The site on this target, a DUF4160 domain-containing protein from Treponema, mixes nonpolar side chains with lysines and aspartates across helices and loops. A binder has to cover the greasy surface without stranding charges or hydrogen-bonding groups away from water. The binder here was a 126-residue nanobody, numbered sequentially along its chain rather than by an antibody scheme. Nothing was measured: all structures and effects on binding were computed.

Target sequence: MKLPKYYDFKVCGYYLYFTAKCIIEAFHVHASDSKLTEEGAAKFFVKENGGTEIQKKGVLSQKELKIIQKFIKENYKEMYKKWSALSDSGFFTGK

Starting nanobody: QVQLVESGGGLVQAGGSLRLSCAASGRTSSIVLVGWFRQAPGKEREIVGAINWRRGGTYYADSVRGRVTISRDYAQNTVYLQMNSLKPEDTAVYYCAALLVINKGSPDGGRYEEYWGQGTQVTVSS

Folding the sequences together gives this model.
């Protein structure tokens, strides 16, 4: 199942999207190039304050990860609205 | 497992309307999401929209926003795609797909399975 992107544009060369597994996990964002696959994608769980916890770096560099985390911090409320329409879960609470 | 059967496709004039149905049978209690997808000749399959099975929350792709509505009938285990203001660009085979969650309580969030219908052709003439 090819899943929805959060946006039609890329952030530092990566689409931001959510996967089938997103529906059953806490709010998170995947970043991948044009293939939108889990294998090379980065995965970020998103906290209520917009902060992120990196669960998987994928093929992304540390600089790229930081750029995406900043974008998420600035836009997470809009992204949450899109994600929460399909999911019964909520923000990542951490530990 | 789940079986999905799409119906309601056909030929319609531009500006017209059409309602597609996706009837689900089998292990429908495990469904968490139903999506509508389409594939035009020579293009990759794309999402049209989706509905959360239990809560009814919807998502629509930007290309169809404002022109389609997804709804569900709980008693009939059926999801509908209402399409209005149809354009020739909407010509495609339309598929429904269901996401099921198995063993939801496990530490990795459970296991999921995807099931697809056979598709129904929609042709929009100018």
């Amino acid at each position: 199942m090819k899943l929805p992107k959060y946006y039609d544009f890329k952030v530092c060369g990566y689409y931001l999207y959510f996967t089938a597994k997103c529906i059953i996990e806490a709010f998170h964002v995947h970043a991948s190039d044009s293939k939108l696959t889990e294998e090379g994608a980065a995965k970020f769980f998103v906290k209520e304050n917009g902060g992120t916890e990196i669960q998987k770096k994928g093929v992304l560099s540390q600089k790229e990860l930081k750029i995406i985390q900043k974008f998420i911090k600035e836009n997470y409320k809009e992204m949450y609205k899109k994600w929460s329409a399909l999911s019964d879960s909520g923000f990542f609470t951490g530990k | 497992q789940v079986q999905l059967v799409e119906s309601g496709g056909g030929l319609v004039q531009a500006g017209g309307s059409l309602r597609l149905s996706c009837a689900a049978s089998g292990r429908t209690s495990s469904i968490v999401l139903v999506g509508w997808f389409r594939q035009a000749p020579g293009k990759e399959r794309e999402i049209v929209g989706a509905i959360n099975w239990r809560r009814g929350g919807t998502y629509y792709a930007d290309s169809v926003r404002g022109r389609v509505t997804i709804s569900r009938d709980y008693a009939q285990n059926t999801v509908y795609l209402q399409m209005n203001s149809l354009k020739p660009e909407d010509t495609a085979v339309y598929y429904c797909a269901a996401l099921l969650v198995i063993n939801k309580g496990s530490p990795d969030g459970g296991r999921y399975e995807e099931y697809w219908g056979q598709g129904t052709q929609v042709t929009v003439s100018s």

In the starting model, the binder's Leu33, Phe37, Ile47, Ala50, Tyr59, Leu99, Val101 and Tyr112 lay against a surface formed by the target's Met1, Pro4, Ala20, Lys21, Ile23, Ile24 and Leu86. The binder's Asn52, Arg55 and Glu114 supplied polar contacts. Each variant was made from the running best, initially this design, and all swaps were in the binder.

The first variant had asparagine in place of Leu33 and leucine in place of Val101. Its predicted binding outcome, compared with the running best, was a loss. Leu33 in CDR1 had rested on the target's Met1, Ile23 and Leu86, and Val101 in CDR3 on its Ile24. The variant could not be placed reliably on the target. A polar amide may have suited that greasy patch poorly, but the two swaps were not separated.

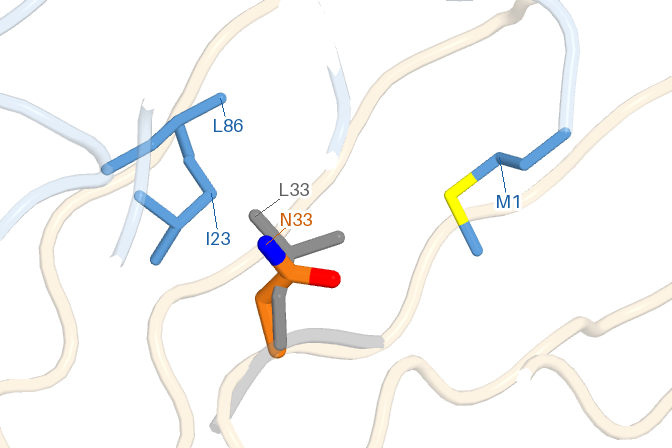
Asparagine in place of Leu33, laid onto the earlier design's pose near the target's Met1, Ile23 and Leu86, with the old side chain gray, the new one orange and target residues blue. These views use one predicted model apiece and draw its polar contacts as dashes; the text follows the consensus of the predictions, so the two can differ.

Arginine in place of Leu33, together with histidine in place of Tyr59, hurt predicted binding. Tyr59 in CDR2 had lain against the target's Pro4 and Leu86, so both swaps put more polar groups beside nonpolar surface. No dependable pose emerged. The cost of burying arginine's charge was a plausible cause, although the histidine may have contributed.

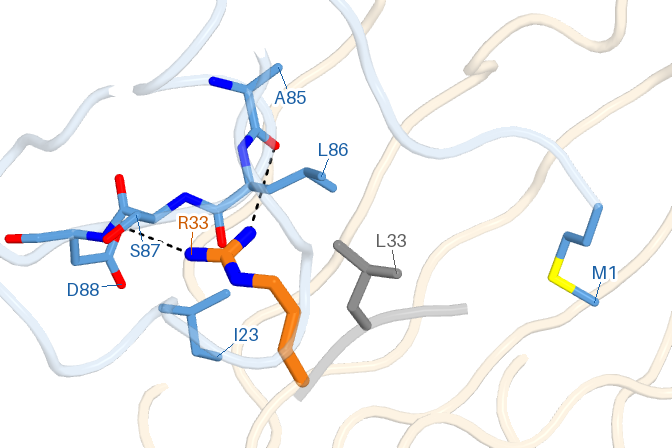
Arginine in place of Leu33, with the target's Met1, Ile23, Leu86 and Asp88 among the residues shown.

With aspartate in place of Arg55, predicted binding dropped. This CDR2 arginine had formed a salt bridge with the target's Asp88 and a hydrogen bond to the backbone of its Ser87. The variant's pose was uncertain, but reversing the charge would be expected to remove the bridge and set one carboxylate against another.

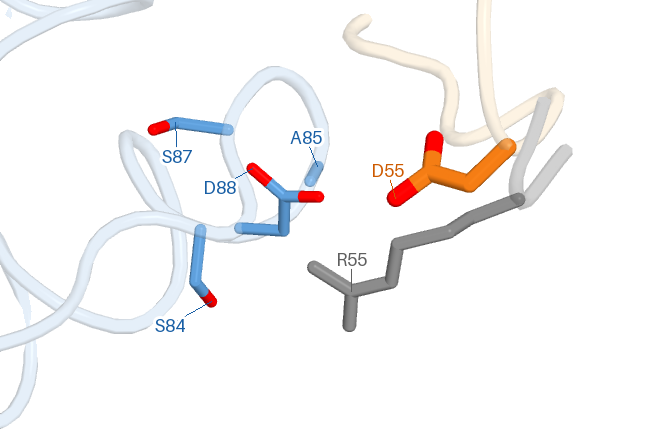
Aspartate in place of Arg55, beside the target's Ser84, Ala85, Ser87 and Asp88.

For asparagine in place of Arg55 and valine in place of Leu99, the computed outcome was a wash. Leu99 in CDR3 had contacted the target's Ala20 and Ile23, and neither new side chain could be located with confidence. A neutral residue at 55 may have been easier to tolerate than an acidic one, though the second swap and the doubtful pose weakened that inference. The starting design remained the running best.

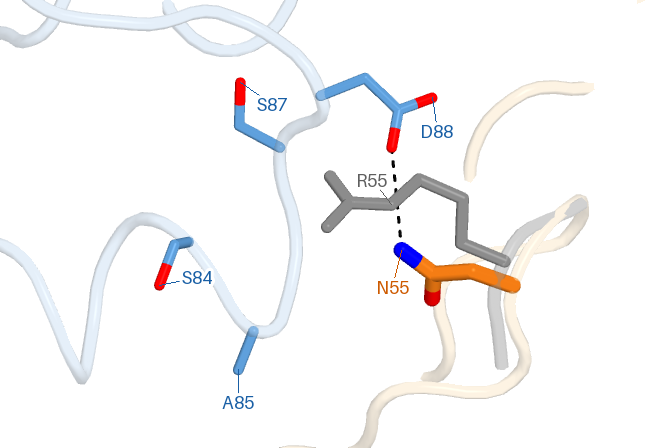
Asparagine in place of Arg55, beside the target's Ser84, Ala85, Ser87 and Asp88.

Combining glutamate in place of Leu33 with methionine in place of Val101 hurt modelled binding. The model gave no trustworthy arrangement to replace the old contacts with the target's Met1, Ile23, Ile24 and Leu86. Methionine kept position 101 nonpolar, which made the charge at 33 the likelier cause without proving it.

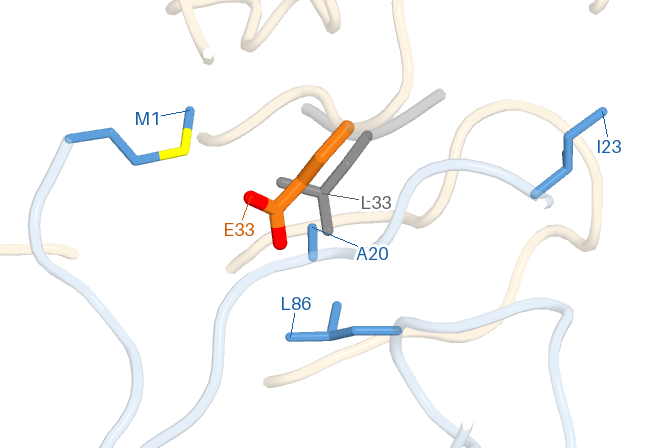
Glutamate in place of Leu33, near the target's Met1, Ala20, Ile23 and Leu86.

Given valine in place of Tyr59, predicted binding rose, and this variant became the running best. Valine kept the contacts with the target's Pro4 and Leu86. Elsewhere, the binder's Ile47 reached the target's Leu3 and its Tyr112 gained a hydrogen bond to the backbone of the target's Lys21, while its Asn52 lost one to the target's Asp88. A compact nonpolar group apparently sufficed here and may have let the surfaces settle together better.

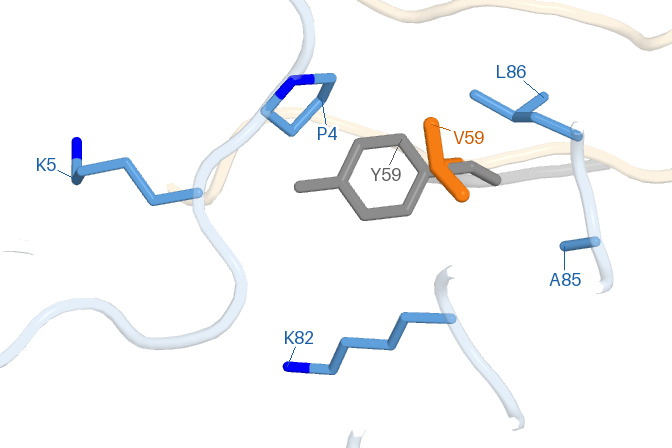
Valine in place of Tyr59, with the target's Pro4, Lys82 and Leu86 among the residues shown.

The predicted outcome for glutamate in place of Leu33 with serine in place of Gly57 was a large loss. In the running best, Leu33 had leaned on the target's Ile23, and Gly57 in CDR2 had only grazed its Ala85 and Leu86. The variant lacked a reliable pose. A carboxylate beside nonpolar surface was again suspect, and serine may have added crowding or loop strain.

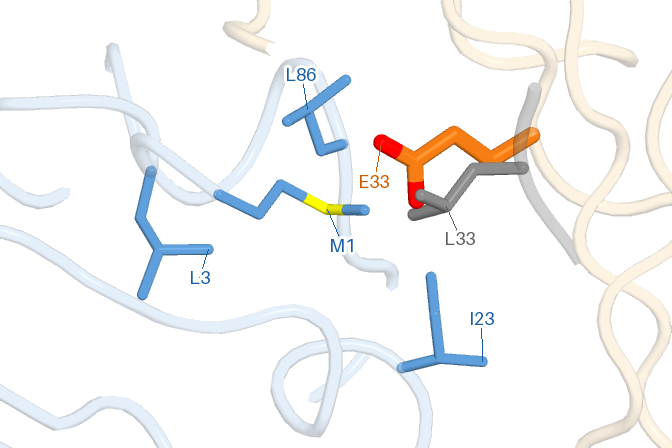
Glutamate in place of Leu33, near the target's Met1, Leu3, Ile23 and Leu86.

Serine in place of Asn103 was neutral for predicted binding and was not kept. Neither residue at this CDR3 position held a lasting contact with the target, which probably explained the indifference. The binder's Lys104 newly touched the target's Ile24 and its Asp108 hydrogen-bonded to the target's Gln55, without evident benefit.

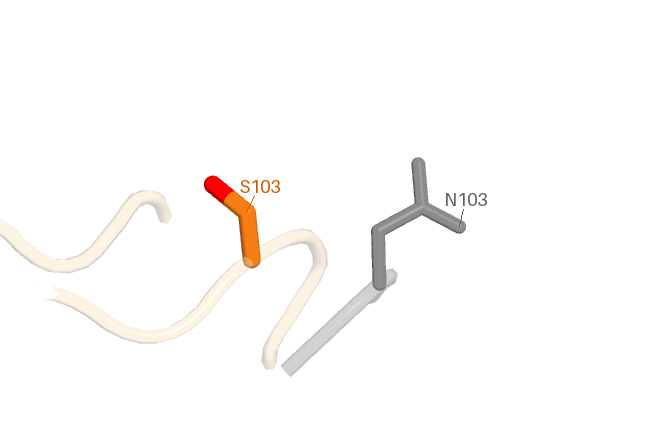
Serine in place of Asn103, with no target residue close enough to be drawn.

Modelled binding dropped with methionine in place of Glu114. This CDR3 glutamate had both lain against the target's Met1 and hydrogen-bonded to its backbone, whereas methionine kept only the packing. The binder's Tyr112 also lost its hydrogen bond to the target's Lys21 and its contact with Ile24. The carboxylate therefore seemed to be an anchor that helped position the loop.

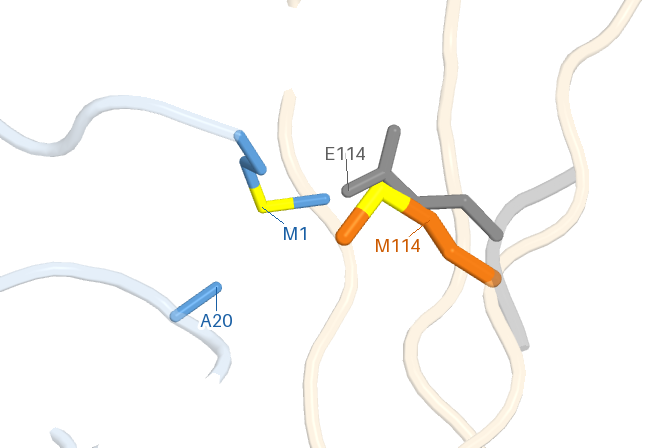
Methionine in place of Glu114, beside the target's Met1 and Ala20.

For arginine in place of Gly110, the computed outcome was a gain, and the swap was carried forward. Glycine at this CDR3 position had made no consistent contact, but arginine lay against the target's Ile24, and the binder's Leu33 picked up the target's Ala20. Arginine's hydrocarbon stem can cover a nonpolar residue while its charged tip stays in water, which may have accounted for the gain.

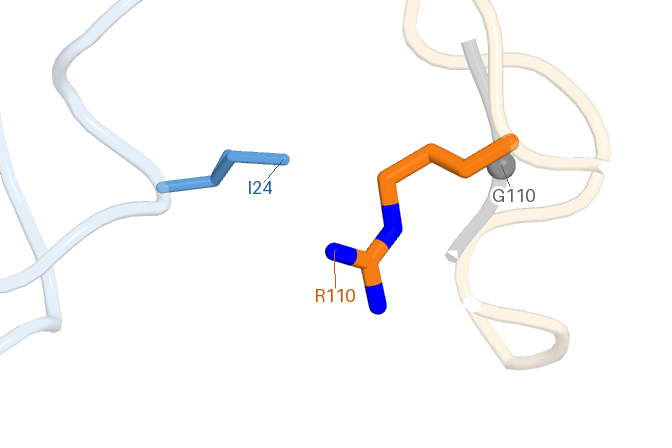
Arginine in place of Gly110, beside the target's Ile24.

Alanine in place of Leu99, paired with isoleucine in place of Tyr112, helped predicted binding, and both swaps entered the running best. Leu99 had pressed on the target's Ala20, whereas alanine only brushed Ala20 and Met1. Ile112 kept tyrosine's contacts with the target's Lys21 and Ile24 and added Ala20 and Ile23. The binder's Leu33 lost the target's Leu86, and its Val101 lost the target's Ile24. The smaller residue at 99 may have made room for isoleucine against the helix, but neither swap could be credited alone.

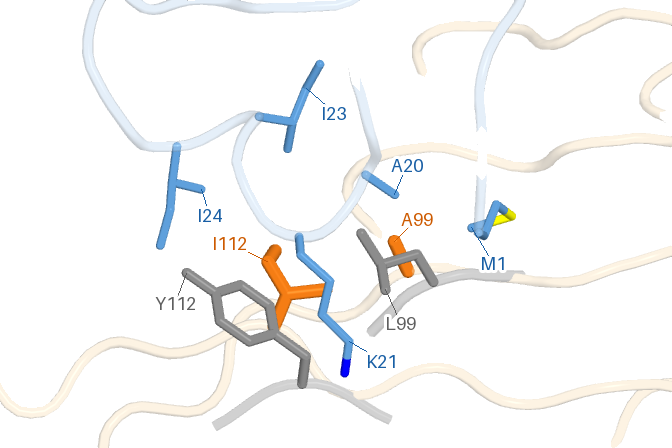
Isoleucine in place of Tyr112 and alanine in place of Leu99, near the target's Met1, Ala20, Lys21, Ile23 and Ile24.

With glycine in place of Leu33, predicted binding dropped sharply. By then the leucine had been nestled among the target's Met1, Leu3, Ala20 and Ile23, and without it the model found no convincing pose. This swap stood alone and added no charge, so it suggested that the nonpolar bulk itself mattered, although glycine may also have loosened the backbone. That reading fitted the earlier losses with asparagine, arginine and glutamate.

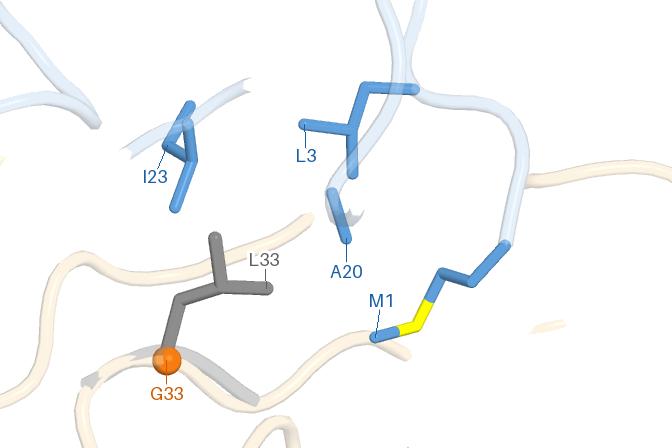
Glycine in place of Leu33, laid onto the earlier design's pose near the target's Met1, Leu3, Ala20 and Ile23.

The modelled outcome for glycine in place of Ala97 and serine in place of Arg111, both in CDR3, was a wash, and neither was kept. Contact with the target's Met1 became marginal at position 97, and the faint contact with its Ile24 vanished at 111. The binder's Leu33 lost the target's Met1, and its Ile112 lost the target's Ala20. These contacts apparently mattered little.

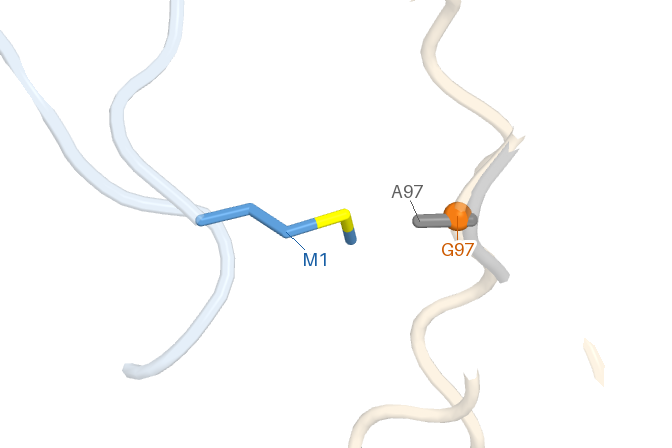
Glycine in place of Ala97, beside the target's Met1.

Glycine in place of Val32 helped predicted binding and gave a new running best. Both residues at this CDR1 position only skimmed the target's Ile23, so direct contact did not explain the gain. The binder's Val101, however, now met the target's Ile23 and Ile24, while its Ile112 lost the target's Ala20. Removing the branched side chain may have let CDR3 settle against the helix.

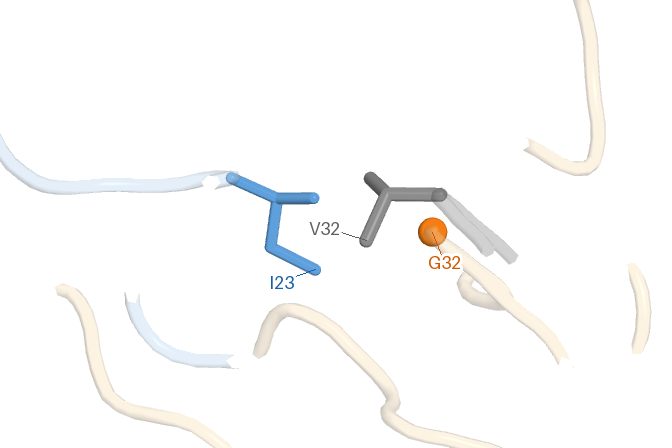
Glycine in place of Val32, beside the target's Ile23.

Given glycine in place of Ala98, computed binding stayed level, and the swap was not retained. This CDR3 alanine had only grazed the target's Met1, and glycine made no regular contact, so there was probably little to lose. The binder's Leu33 regained the target's Leu86 without changing the outcome.

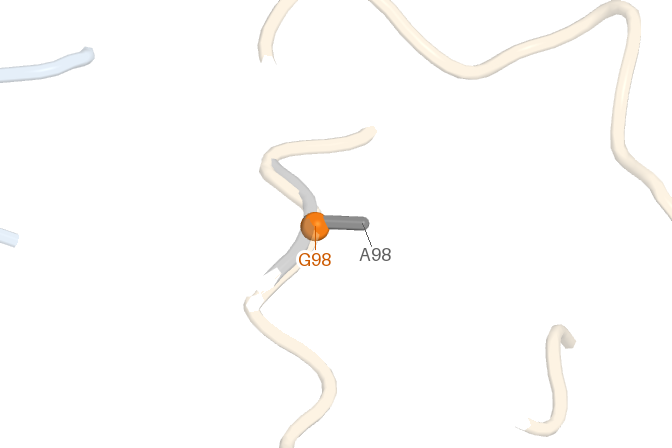
Glycine in place of Ala98, with no target residue close enough to be drawn.

For asparagine in place of Arg111, the predicted outcome was a wash, leaving the running best unchanged. Arginine had brushed the target's Ile24, and asparagine brushed both Ile24 and Lys21. As the earlier serine had suggested, this peripheral position seemed to need neither a long side chain nor a positive charge.

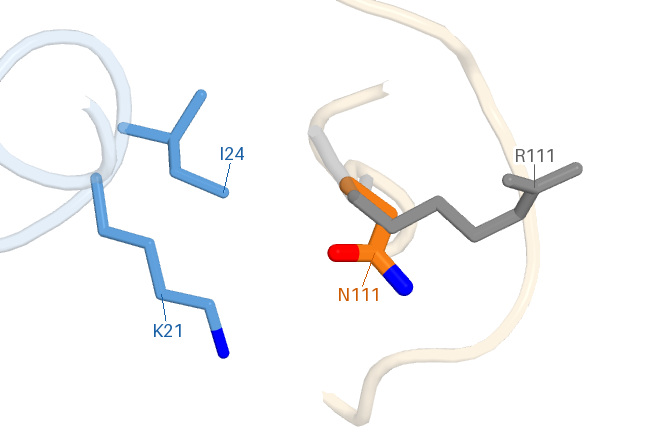
Asparagine in place of Arg111, near the target's Lys21 and Ile24.

Glutamate in place of Gly32 hurt predicted binding. Where glycine had skimmed the target's Ile23, glutamate brought a negative charge close to its Asp88. The binder's Leu33, Arg55 and Val101 lost packing against the target's Ala20, Asp88 and Ile23, respectively, although its Ile112 regained the target's Ala20. Repulsion and restored bulk probably both contributed, the latter consistent with glycine's advantage over valine.

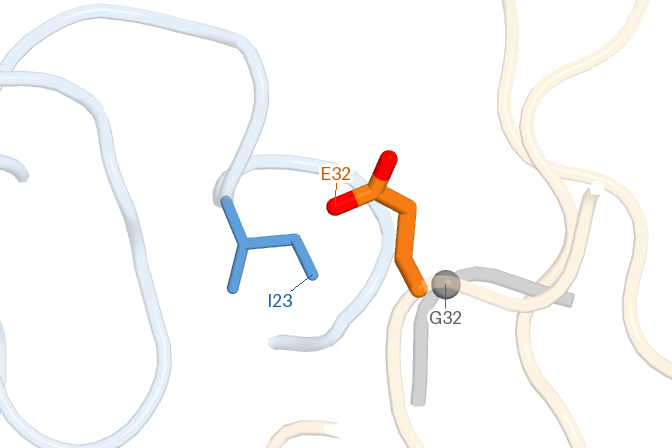
Glutamate in place of Gly32, beside the target's Ile23.

The overall best design thus carried glycine in place of Val32, valine in place of Tyr59, alanine in place of Leu99, arginine in place of Gly110 and isoleucine in place of Tyr112. It was predicted to bind far better than the starting nanobody, with a confidently modelled interface.

Final nanobody: QVQLVESGGGLVQAGGSLRLSCAASGRTSSIGLVGWFRQAPGKEREIVGAINWRRGGTVYADSVRGRVTISRDYAQNTVYLQMNSLKPEDTAVYYCAAALVINKGSPDGRRIEEYWGQGTQVTVSS

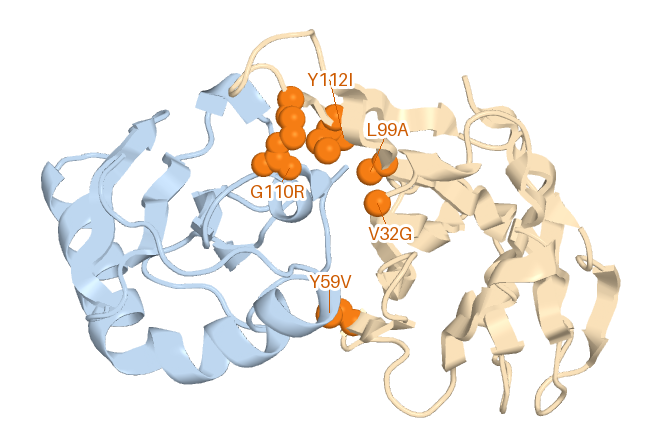
The whole final complex, with the target pale blue, the binder pale orange and the side chains that differ from the start as orange spheres.

Overall, the predictions favored well-fitted aliphatic side chains over the target's nonpolar surface. The clearest need was the binder's Leu33, against the target's Leu3, Ala20 and Ile23. The binder's Val101 and Ile112 covered the target's Ile23 and Ile24, with Ile112 accompanied by a small alanine at 99, and the long side chain of its Arg110 lay on the target's Ile24 and hydrogen-bonded to that backbone. Valine was preferred to tyrosine at binder position 59, against the target's Pro4, Lys82 and Leu86, and glycine was preferred at 32. The binder's Phe37, Ile47, Ala50 and Asn52 also lined the interface but were never varied.

Among polar contacts, the predictions favored keeping the binder's Glu114 on the backbone of the target's Met1. They also supported the binder's Arg55 opposite the target's Asp88, though less firmly, since a variant with asparagine there came out level. Binder positions 97, 98, 103 and 111 tolerated the swaps tried. The changes to avoid, by these predictions, were a polar, charged or absent side chain at 33, loss of the hydrogen bond at 114, and acidic residues at 32 or 55, near the target's Asp88.